# Side-chain replacements in a minibinder against a deazaflavin-dependent oxidoreductase

An arginine on a strand, offering both a positive charge and a long aliphatic stem, marks this site on a deazaflavin-dependent oxidoreductase (nitroreductase family) from Gammaproteobacteria. The binder has 84 residues, with two helices joined by a loop. All structures and changes in binding are computed, not measured.

Target sequence: MADWQWVTRIHKAVFKATDGRLGGSLMGIPMVMMHTIGAKSGETRSIPVACYPHPEGLLVLASNNGGPKMPAWYYNMRAHPEFDIQFKREKRRVRAEQISEQERLQYWDAMSEINPRIVHYWHNAQAEHNRQIPVILLRTLEVLS

Starting binder: MKTEAEKLEEQIKFIEAMMEYLEREFYEEFDKYKKSVGLPDLDEDDYDRYPDPDFREYRELYNHAMFALYVIQDDLEEKLEKLQ

Modelled complex:
């Protein structure tokens, strides 16, 4: 792709650009790596997403940053709801299930405190695209390691 | 001589810089890729829609690398918090 001299020049530019505080916007927002199964291919498709605590597992939002379409992994979960995840250093087998609007409202304030951007995603999806963002529980079935 | 907290802060800043660099590099190449394949609305995580398996593999490597860096950063931040 790029030759390694380009990588060296970009590496130097990154060091210089980060002399100040840069890119700390995701600090404190927990992430989960999801190893979903492709709806058509059946192949494992790995994607990290923001996640939120739930007594039975983790919550994730199919927000696609408030855009007009569901993220591809939402459809993968519907087709293959059992898959593996990694949260921190812990690997789990989970079952994905969309929670009710009532349960979403129960957790929404706590989730919004962790990541205030989800409020903007919710409003933009509804106002701009007439879309309500699904909230998905990754219910822990088994801790694998 | 730097304190343990100062060493951790430098390591955290370095991890942040690496993540920023990788993110910029990926999305610059992805924007070019979308134009080259005529799919301006391609979702970077819709792996089944990639016409080119090499770029799909690049996205997968990117996702794994970013998560690994996130885990390291999270560990360093926890260590720093305990010193304060």
């Amino acid at each position: 792709m790029a030759d390694w001299q380009w990588v060296t020049r970009i590496h130097k530019a990154v060091f210089k650009a980060t002399d100040g505080r840069l890119g700390g916007s995701l600090m404190g927002i927990p992430m989960v790596m999801m190893h979903t199964i492709g709806a058509k291919s059946g192949e494992t498709r790995s994607i990290p997403v923001a996640c939120y605590p739930h007594p039975e597992g983790l919550l994730v939002l199919a927000s696609n940053n408030g855009g007009p379409k569901m993220p591809a992994w939402y459809y993968n979960m519907r087709a293959h709801p059992e898959f593996d995840i990694q949260f921190k250093r812990e690997k789990r087998r989970v079952r994905a299930e969309q929670i009710s609007e009532q349960e979403r409202l129960q957790y929404w304030d706590a989730m919004s405190e962790i990541n205030p951007r989800i409020v903007h995603y919710w409003h933009n999806a509804q106002a701009e695209h007439n879309r309500q963002i699904p909230v998905i529980l990754l219910r822990t079935l088994e801790v694998l390691s | 001589m730097k304190t343990e907290a100062e060493k951790l802060e430098e390591q955290i800043k370095f991890i942040e810089a690496m993540m920023e660099y990788l993110e910029r590099e990926f999305y610059e190449e992805f924007d070019k890729y979308k134009k080259s394949v005529g799919l301006p609305d391609l979702d970077e995580d819709d792996y089944d829609r990639y016409p080119d398996p090499d770029f799909r593999e690049y996205r997968e490597l990117y996702n794994h690398a970013m998560f690994a860096l996130y885990v390291i950063q999270d560990d360093l931040e926890e260590k720093l918090e305990k010193l304060q």

Initially, binder D48 and E60 form salt bridges with that arginine, target R45, while binder F67 lies against target M31, V32 and M33. Each trial modifies the baseline, the best design so far. Residues belong to the binder unless assigned to the target.

## E to I at position 16

E16, in the first helix, has no steady target contact. Taken alone, its replacement may well tighten predicted binding. The pose shifts and I16 meets target M27, suggesting a gain from burying nonpolar surface. I16 is carried forward.

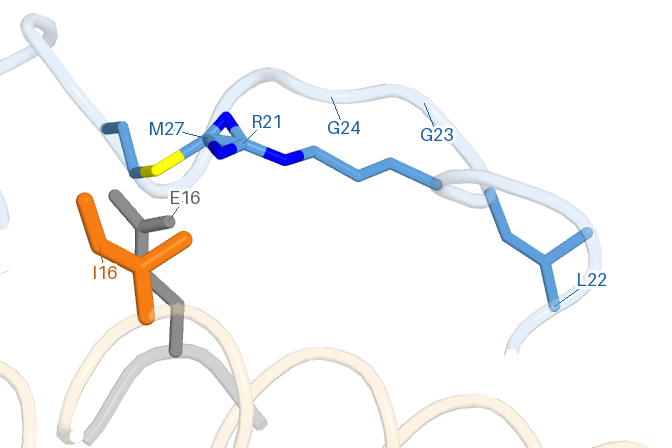
E to I at position 16 near target R21, L22 and M27, with the old side chain gray, the new orange and target residues blue. The close-ups each come from a single predicted structure, whose polar contacts are dashed; the description keeps to bonds found in a majority of the models.

## E to L at position 20, E to P at position 44

Neither helical E20 nor loop E44 steadily touches the target. The variant is predicted to bind better. L20 rests on target V14, a plausible hydrophobic match, while P44 makes no lasting contact. Both enter the baseline.

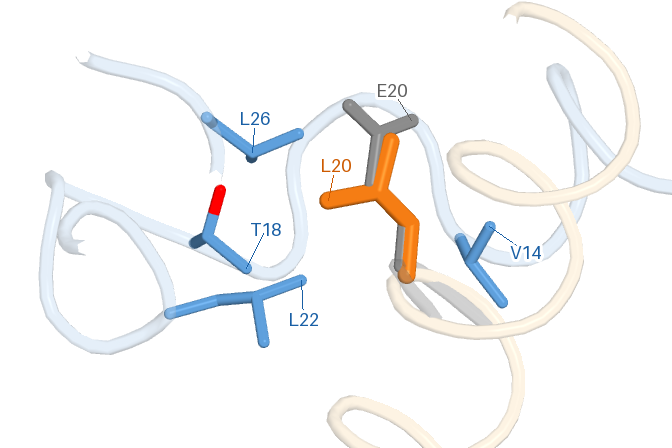
E to L at position 20 near target V14, T18, L22 and L26, with the old binder overlaid on the new pose.

## L to E at position 20

This trial reverts the leucine touching target V14. Predicted binding worsens. In a shifted pose, E20 meets target L22 and hydrogen-bonds to the target G23 backbone. Since P44 remains, the leucine itself appears to matter, and it stays.

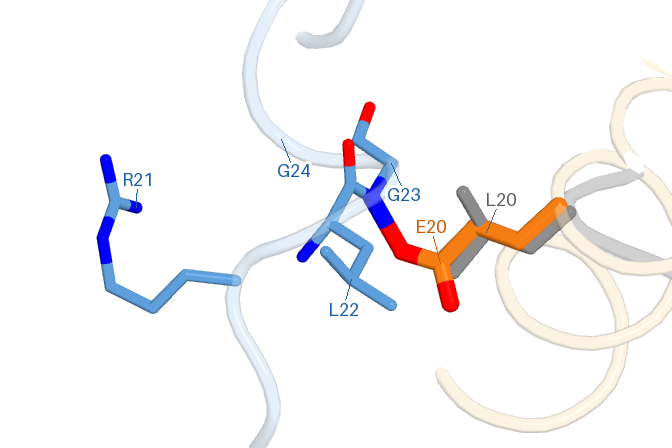
L to E at position 20 near target R21 through G24, with the old binder overlaid on the new pose.

## E to Q at position 60

E60, in the second helix, pairs with target R45. With glutamine, predicted binding likely ranks alongside the baseline. Q60 hydrogen-bonds to the target S46 backbone, perhaps offsetting the lost salt bridge. The baseline is unchanged.

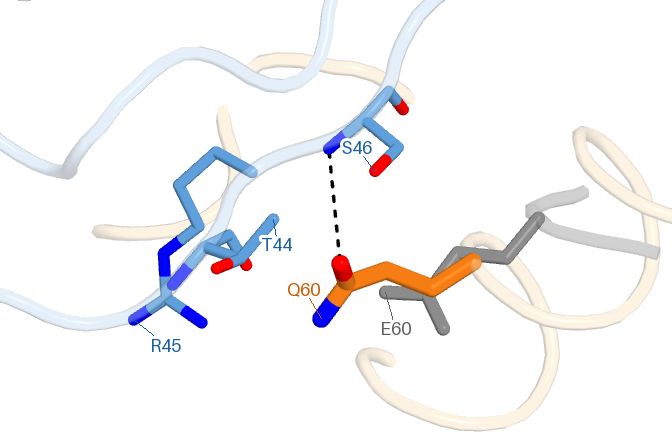
E to Q at position 60 beside target T44, R45 and S46.

## Y to L at position 47, Q to M at position 73

Loop Y47 touches target R45 and hydrogen-bonds to the target S46 backbone; helical Q73 bonds to the target S25 backbone. The variant may well bind more tightly, by prediction. Both bonds disappear, but L47 still meets target R45, and M73 lies against target H11 and L26. Nonpolar packing may outweigh the lost bonds, although neither replacement is isolated. Both are kept.

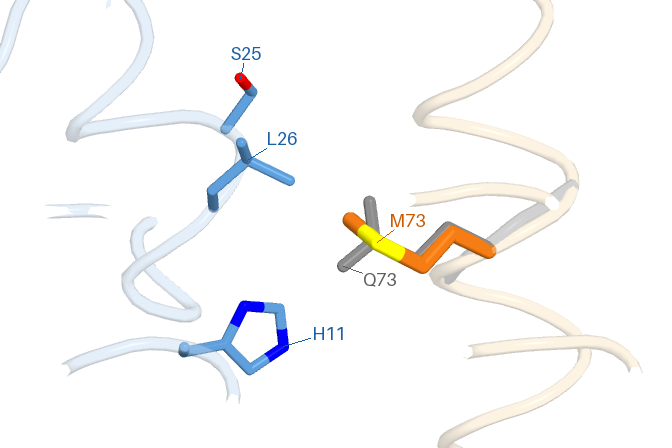
Q to M at position 73 near target H11, S25 and L26, with the old binder overlaid on the new pose.

## E to K at position 9, Y to F at position 70

E9 touches target A2 and W6; Y70 touches target S25 and M31, hydrogen-bonding to the latter's backbone. The variant is predicted to bind worse. K9 keeps target W6 and pairs with target D3, while F70 meets target L26 and M31 without the hydrogen bond. The missing hydroxyl is a possible cause. Neither replacement is kept.

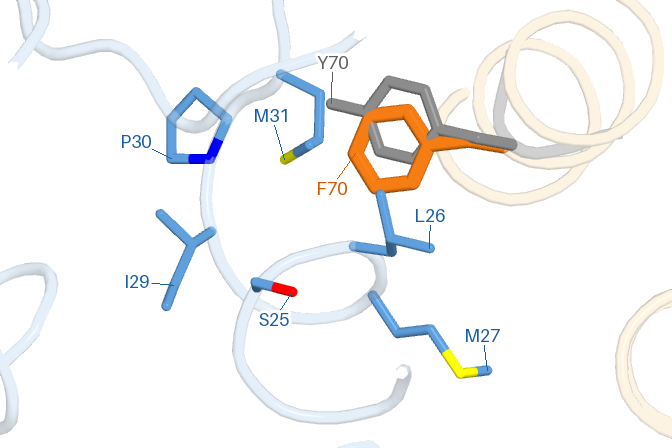
Y to F at position 70 near target S25, L26 and M31.

## E to Y at position 81

E81, late in the second helix, leans on target W4. Predicted binding holds. Y81 touches the same tryptophan, apparently gaining nothing from its ring, so E81 stays.

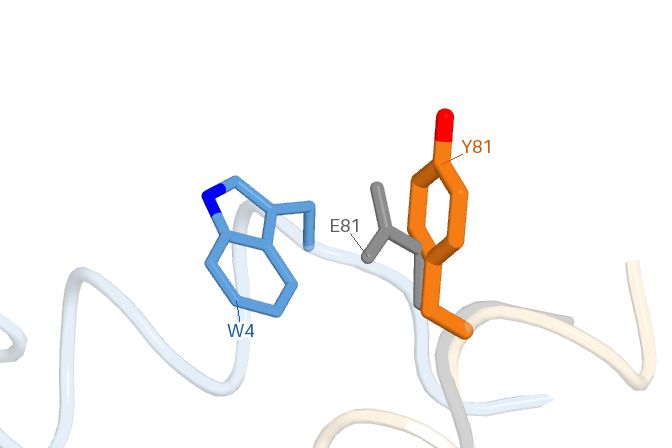
E to Y at position 81 beside target W4.

## E to A at position 81

Here the glutamate against target W4 shrinks to alanine. The variant likely ranks level with the baseline in computed binding. A81 still reaches that tryptophan, suggesting that size and charge matter little here. The baseline stands.

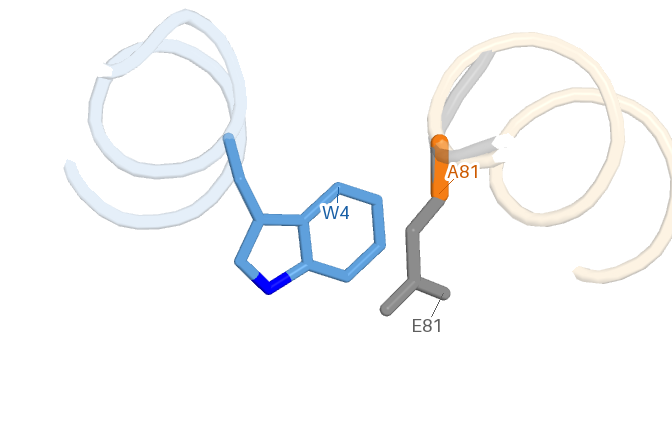
E to A at position 81 beside target W4.

## E to R at position 9, D to N at position 45

E9 contacts target A2 and W6, and loop D45 contacts target I47. The modelled variant may well bind as tightly as the baseline. R9 keeps target W6 and forms a salt bridge with target D3; N45 retains target I47. Competition from water may limit the new bridge's value. Neither is adopted.

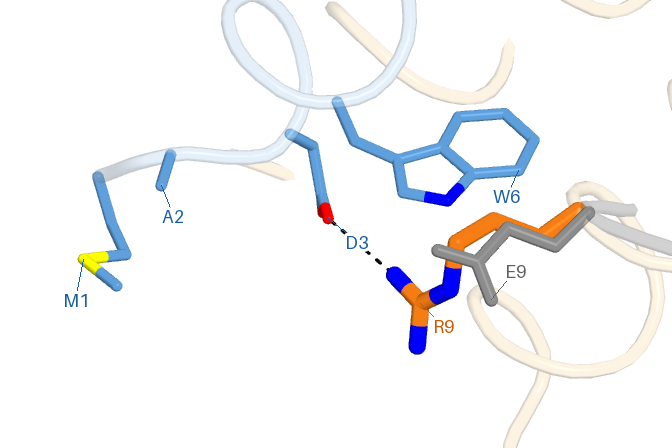
E to R at position 9 near target A2, D3 and W6.

## E to D at position 9, D to N at position 46

E9 reaches target A2 and W6, while loop D46 rests on target A72. The variant is expected to bind worse. N46 keeps its contact, but D9 loses both partners, the pose shifts, and E77 loses a hydrogen bond to target H11. Shorter reach or lost loop charge could be responsible. Both are dropped.

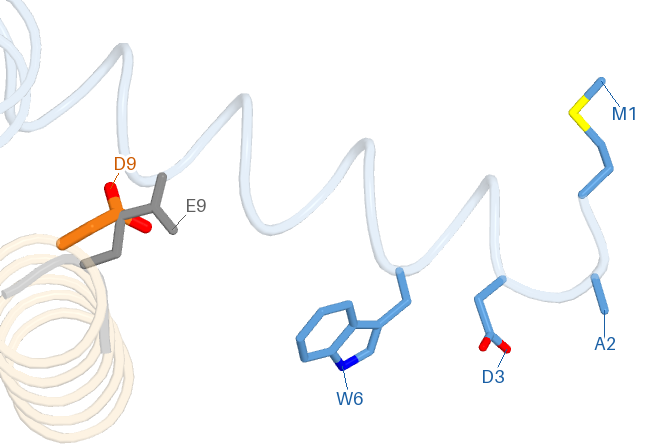
E to D at position 9 near target A2, D3 and W6.

## E to Y at position 9, D to M at position 46

The same two acids, beside target A2, W6 and A72, become larger and neutral. Predicted binding worsens sharply. Y9 meets target W6 and M46 meets target A72, but L80 and E81 lose target W6 and W4, respectively. Disturbed tryptophan packing may contribute, as may removing the D46 charge again. Neither is retained.

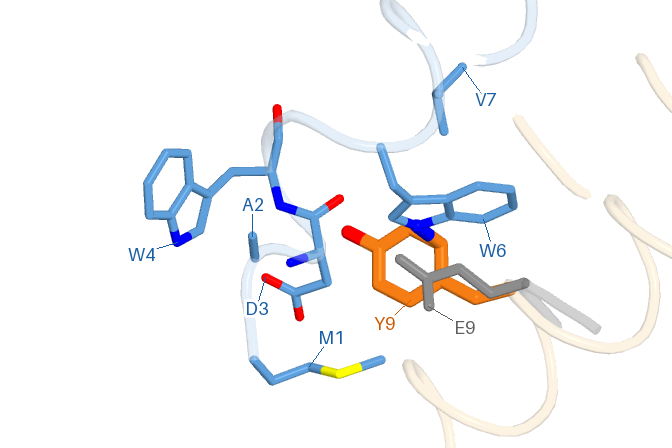
E to Y at position 9 near target A2, W4, W6 and V7.

## F to R at position 67

F67, midway along the second helix, covers target M31, V32, M33 and Q86. With arginine, predicted binding ranks far below the baseline. The variant cannot be placed reliably, so its contacts are unknown. Burying a charge against this largely nonpolar strand surface is probably costly. F67 stays.

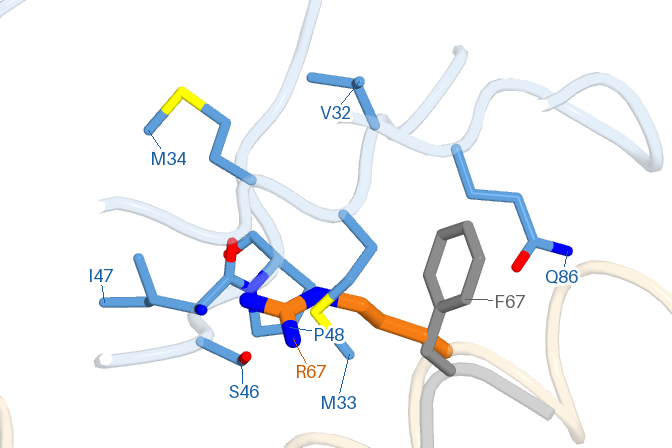
F to R at position 67 near target V32, M33, P48 and Q86, with the variant overlaid on the earlier pose.

## I to M at position 16, D to Y at position 48

I16 now touches target I10; D48 hydrogen-bonds to target S41 and pairs with target R45. The modelled variant may well bind far less tightly. M16 spreads across target I10, H11, V14 and L26. Y48 hydrogen-bonds to target T36 and G38 and packs broadly, but these contacts may not repay the loss of aspartate's interactions. The effects cannot be separated, and both replacements are discarded.

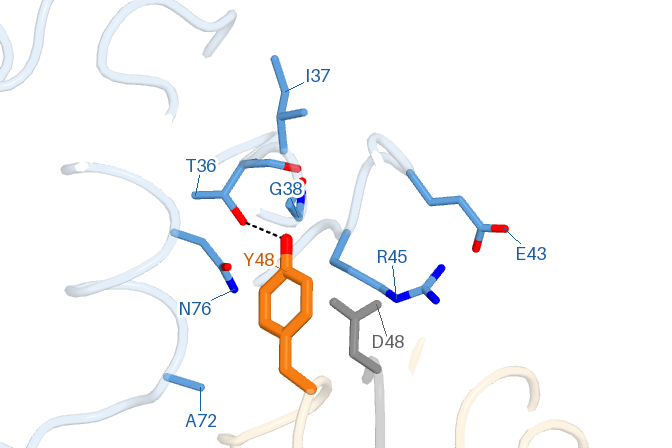
D to Y at position 48 near target T36, G38, R45, A72 and N76.

## Y to M at position 70, E to I at position 81

Y70 touches target S25 and bonds to the target M31 backbone; E81 touches target W4. The variant is computed to bind worse. Both positions keep their neighbours, but the hydrogen bond vanishes, as does the salt bridge from D74 to target K88. Given the earlier tolerance at position 81, losing tyrosine is the likelier cause. The baseline stands.

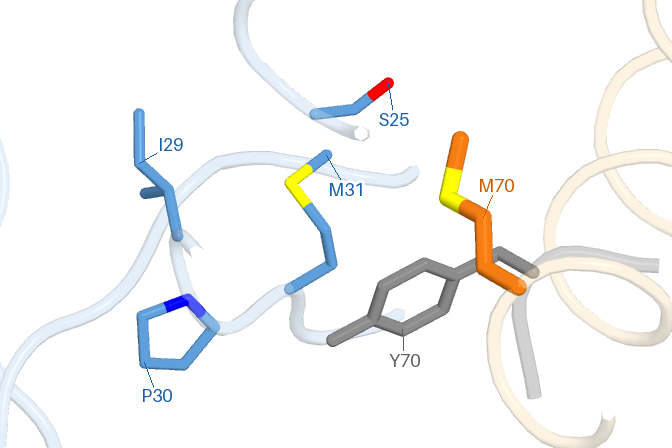
Y to M at position 70 near target S25, P30 and M31.

## D to K at position 43, L to I at position 47

In the loop, D43 grazes target N64 and L47 lies against target R45. Predicted binding weakens. K43 and I47 keep those contacts, but D48 loses a hydrogen bond to target S41 and E60 its bridge to target R45, while contacts form with target A72 and N76. Charge reversal or altered branching may reposition the loop. Neither is kept.

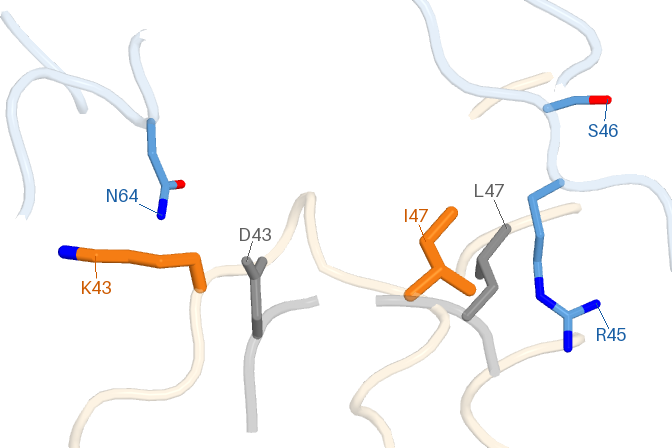
L to I at position 47 and D to K at position 43 near target R45, S46 and N64.

## E to Q at position 60, D to E at position 75

E60 and D75 form salt bridges with target R45 and R89, respectively. The variant likely ranks above the baseline in predicted binding. Q60 lies against target R45 and S46, bonding to the latter's backbone. E75 keeps its bridge and adds packing against target R89. Glutamine alone made little difference on an earlier baseline, so the longer acid or the combination may explain the gain. Both are carried forward.

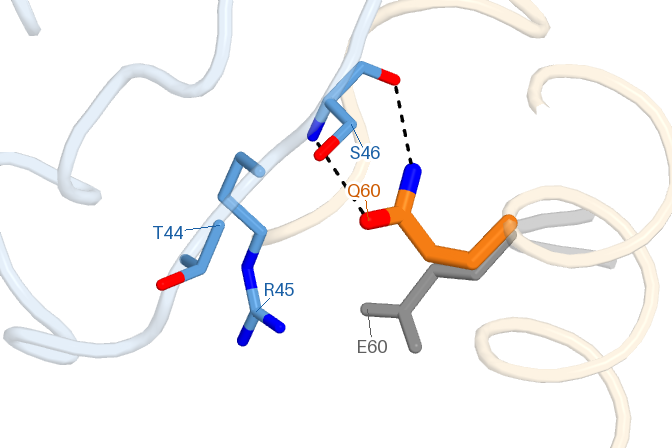
E to Q at position 60 beside target T44, R45 and S46.

## N to S at position 63, E to L at position 75

N63 bonds to the target S46 backbone and touches target P48; E75 pairs with target R89. The variant may well bind far more weakly, by prediction. S63 only grazes the target, and L75 meets target R89 without a salt bridge. Either lost polar interaction could account for the drop. Neither replacement is adopted.

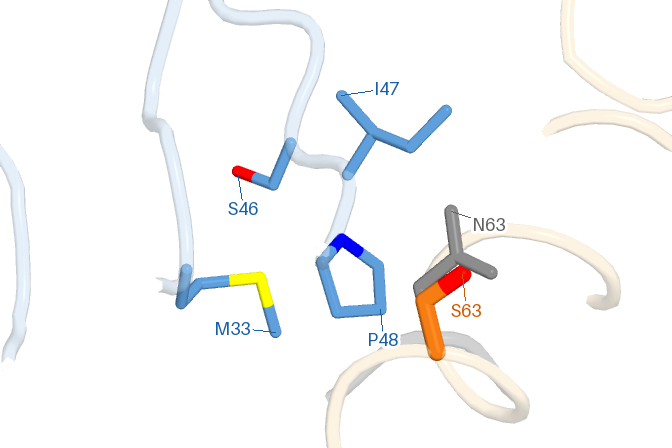
N to S at position 63 near target M33, S46, I47 and P48.

## The resulting design

The best design carries I16, L20, P44, L47, Q60, M73 and E75, and is predicted to bind far better than the start, with a confidently modelled interface.

Final binder: MKTEAEKLEEQIKFIIAMMLYLEREFYEEFDKYKKSVGLPDLDPDDLDRYPDPDFREYRQLYNHAMFALYVIMDELEEKLEKLQ

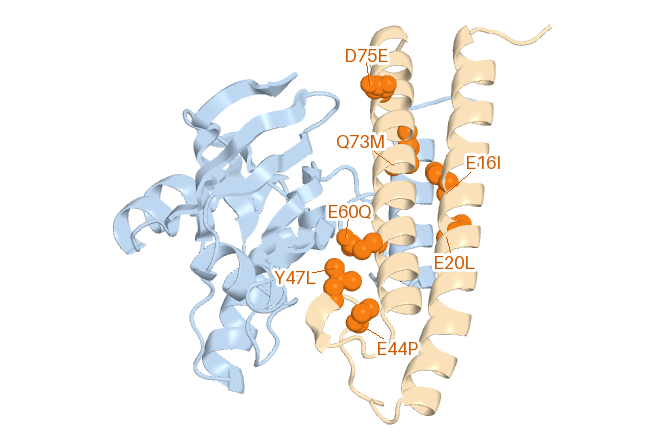
The final complex, with the target pale blue, the binder pale orange and side chains differing from the start as orange spheres.

## What the target wants

The predictions favor F67 against the target's nonpolar strand and leucine at position 20 against target V14. They also favor L47 and M73 as a pair, and isoleucine over glutamate at position 16, although its contacts vary with the pose.

Around this packing, they favor backbone hydrogen bonds from Y70 and N63, acids at positions 48 and 75 facing target R45 and R89, and aspartate at position 46, though this evidence comes from paired replacements. Position 81 is permissive, and position 9 appears to accept a long side chain of either charge. The changes to avoid are arginine at position 67, glutamate at position 20, and trading well-placed polar interactions for extra bulk.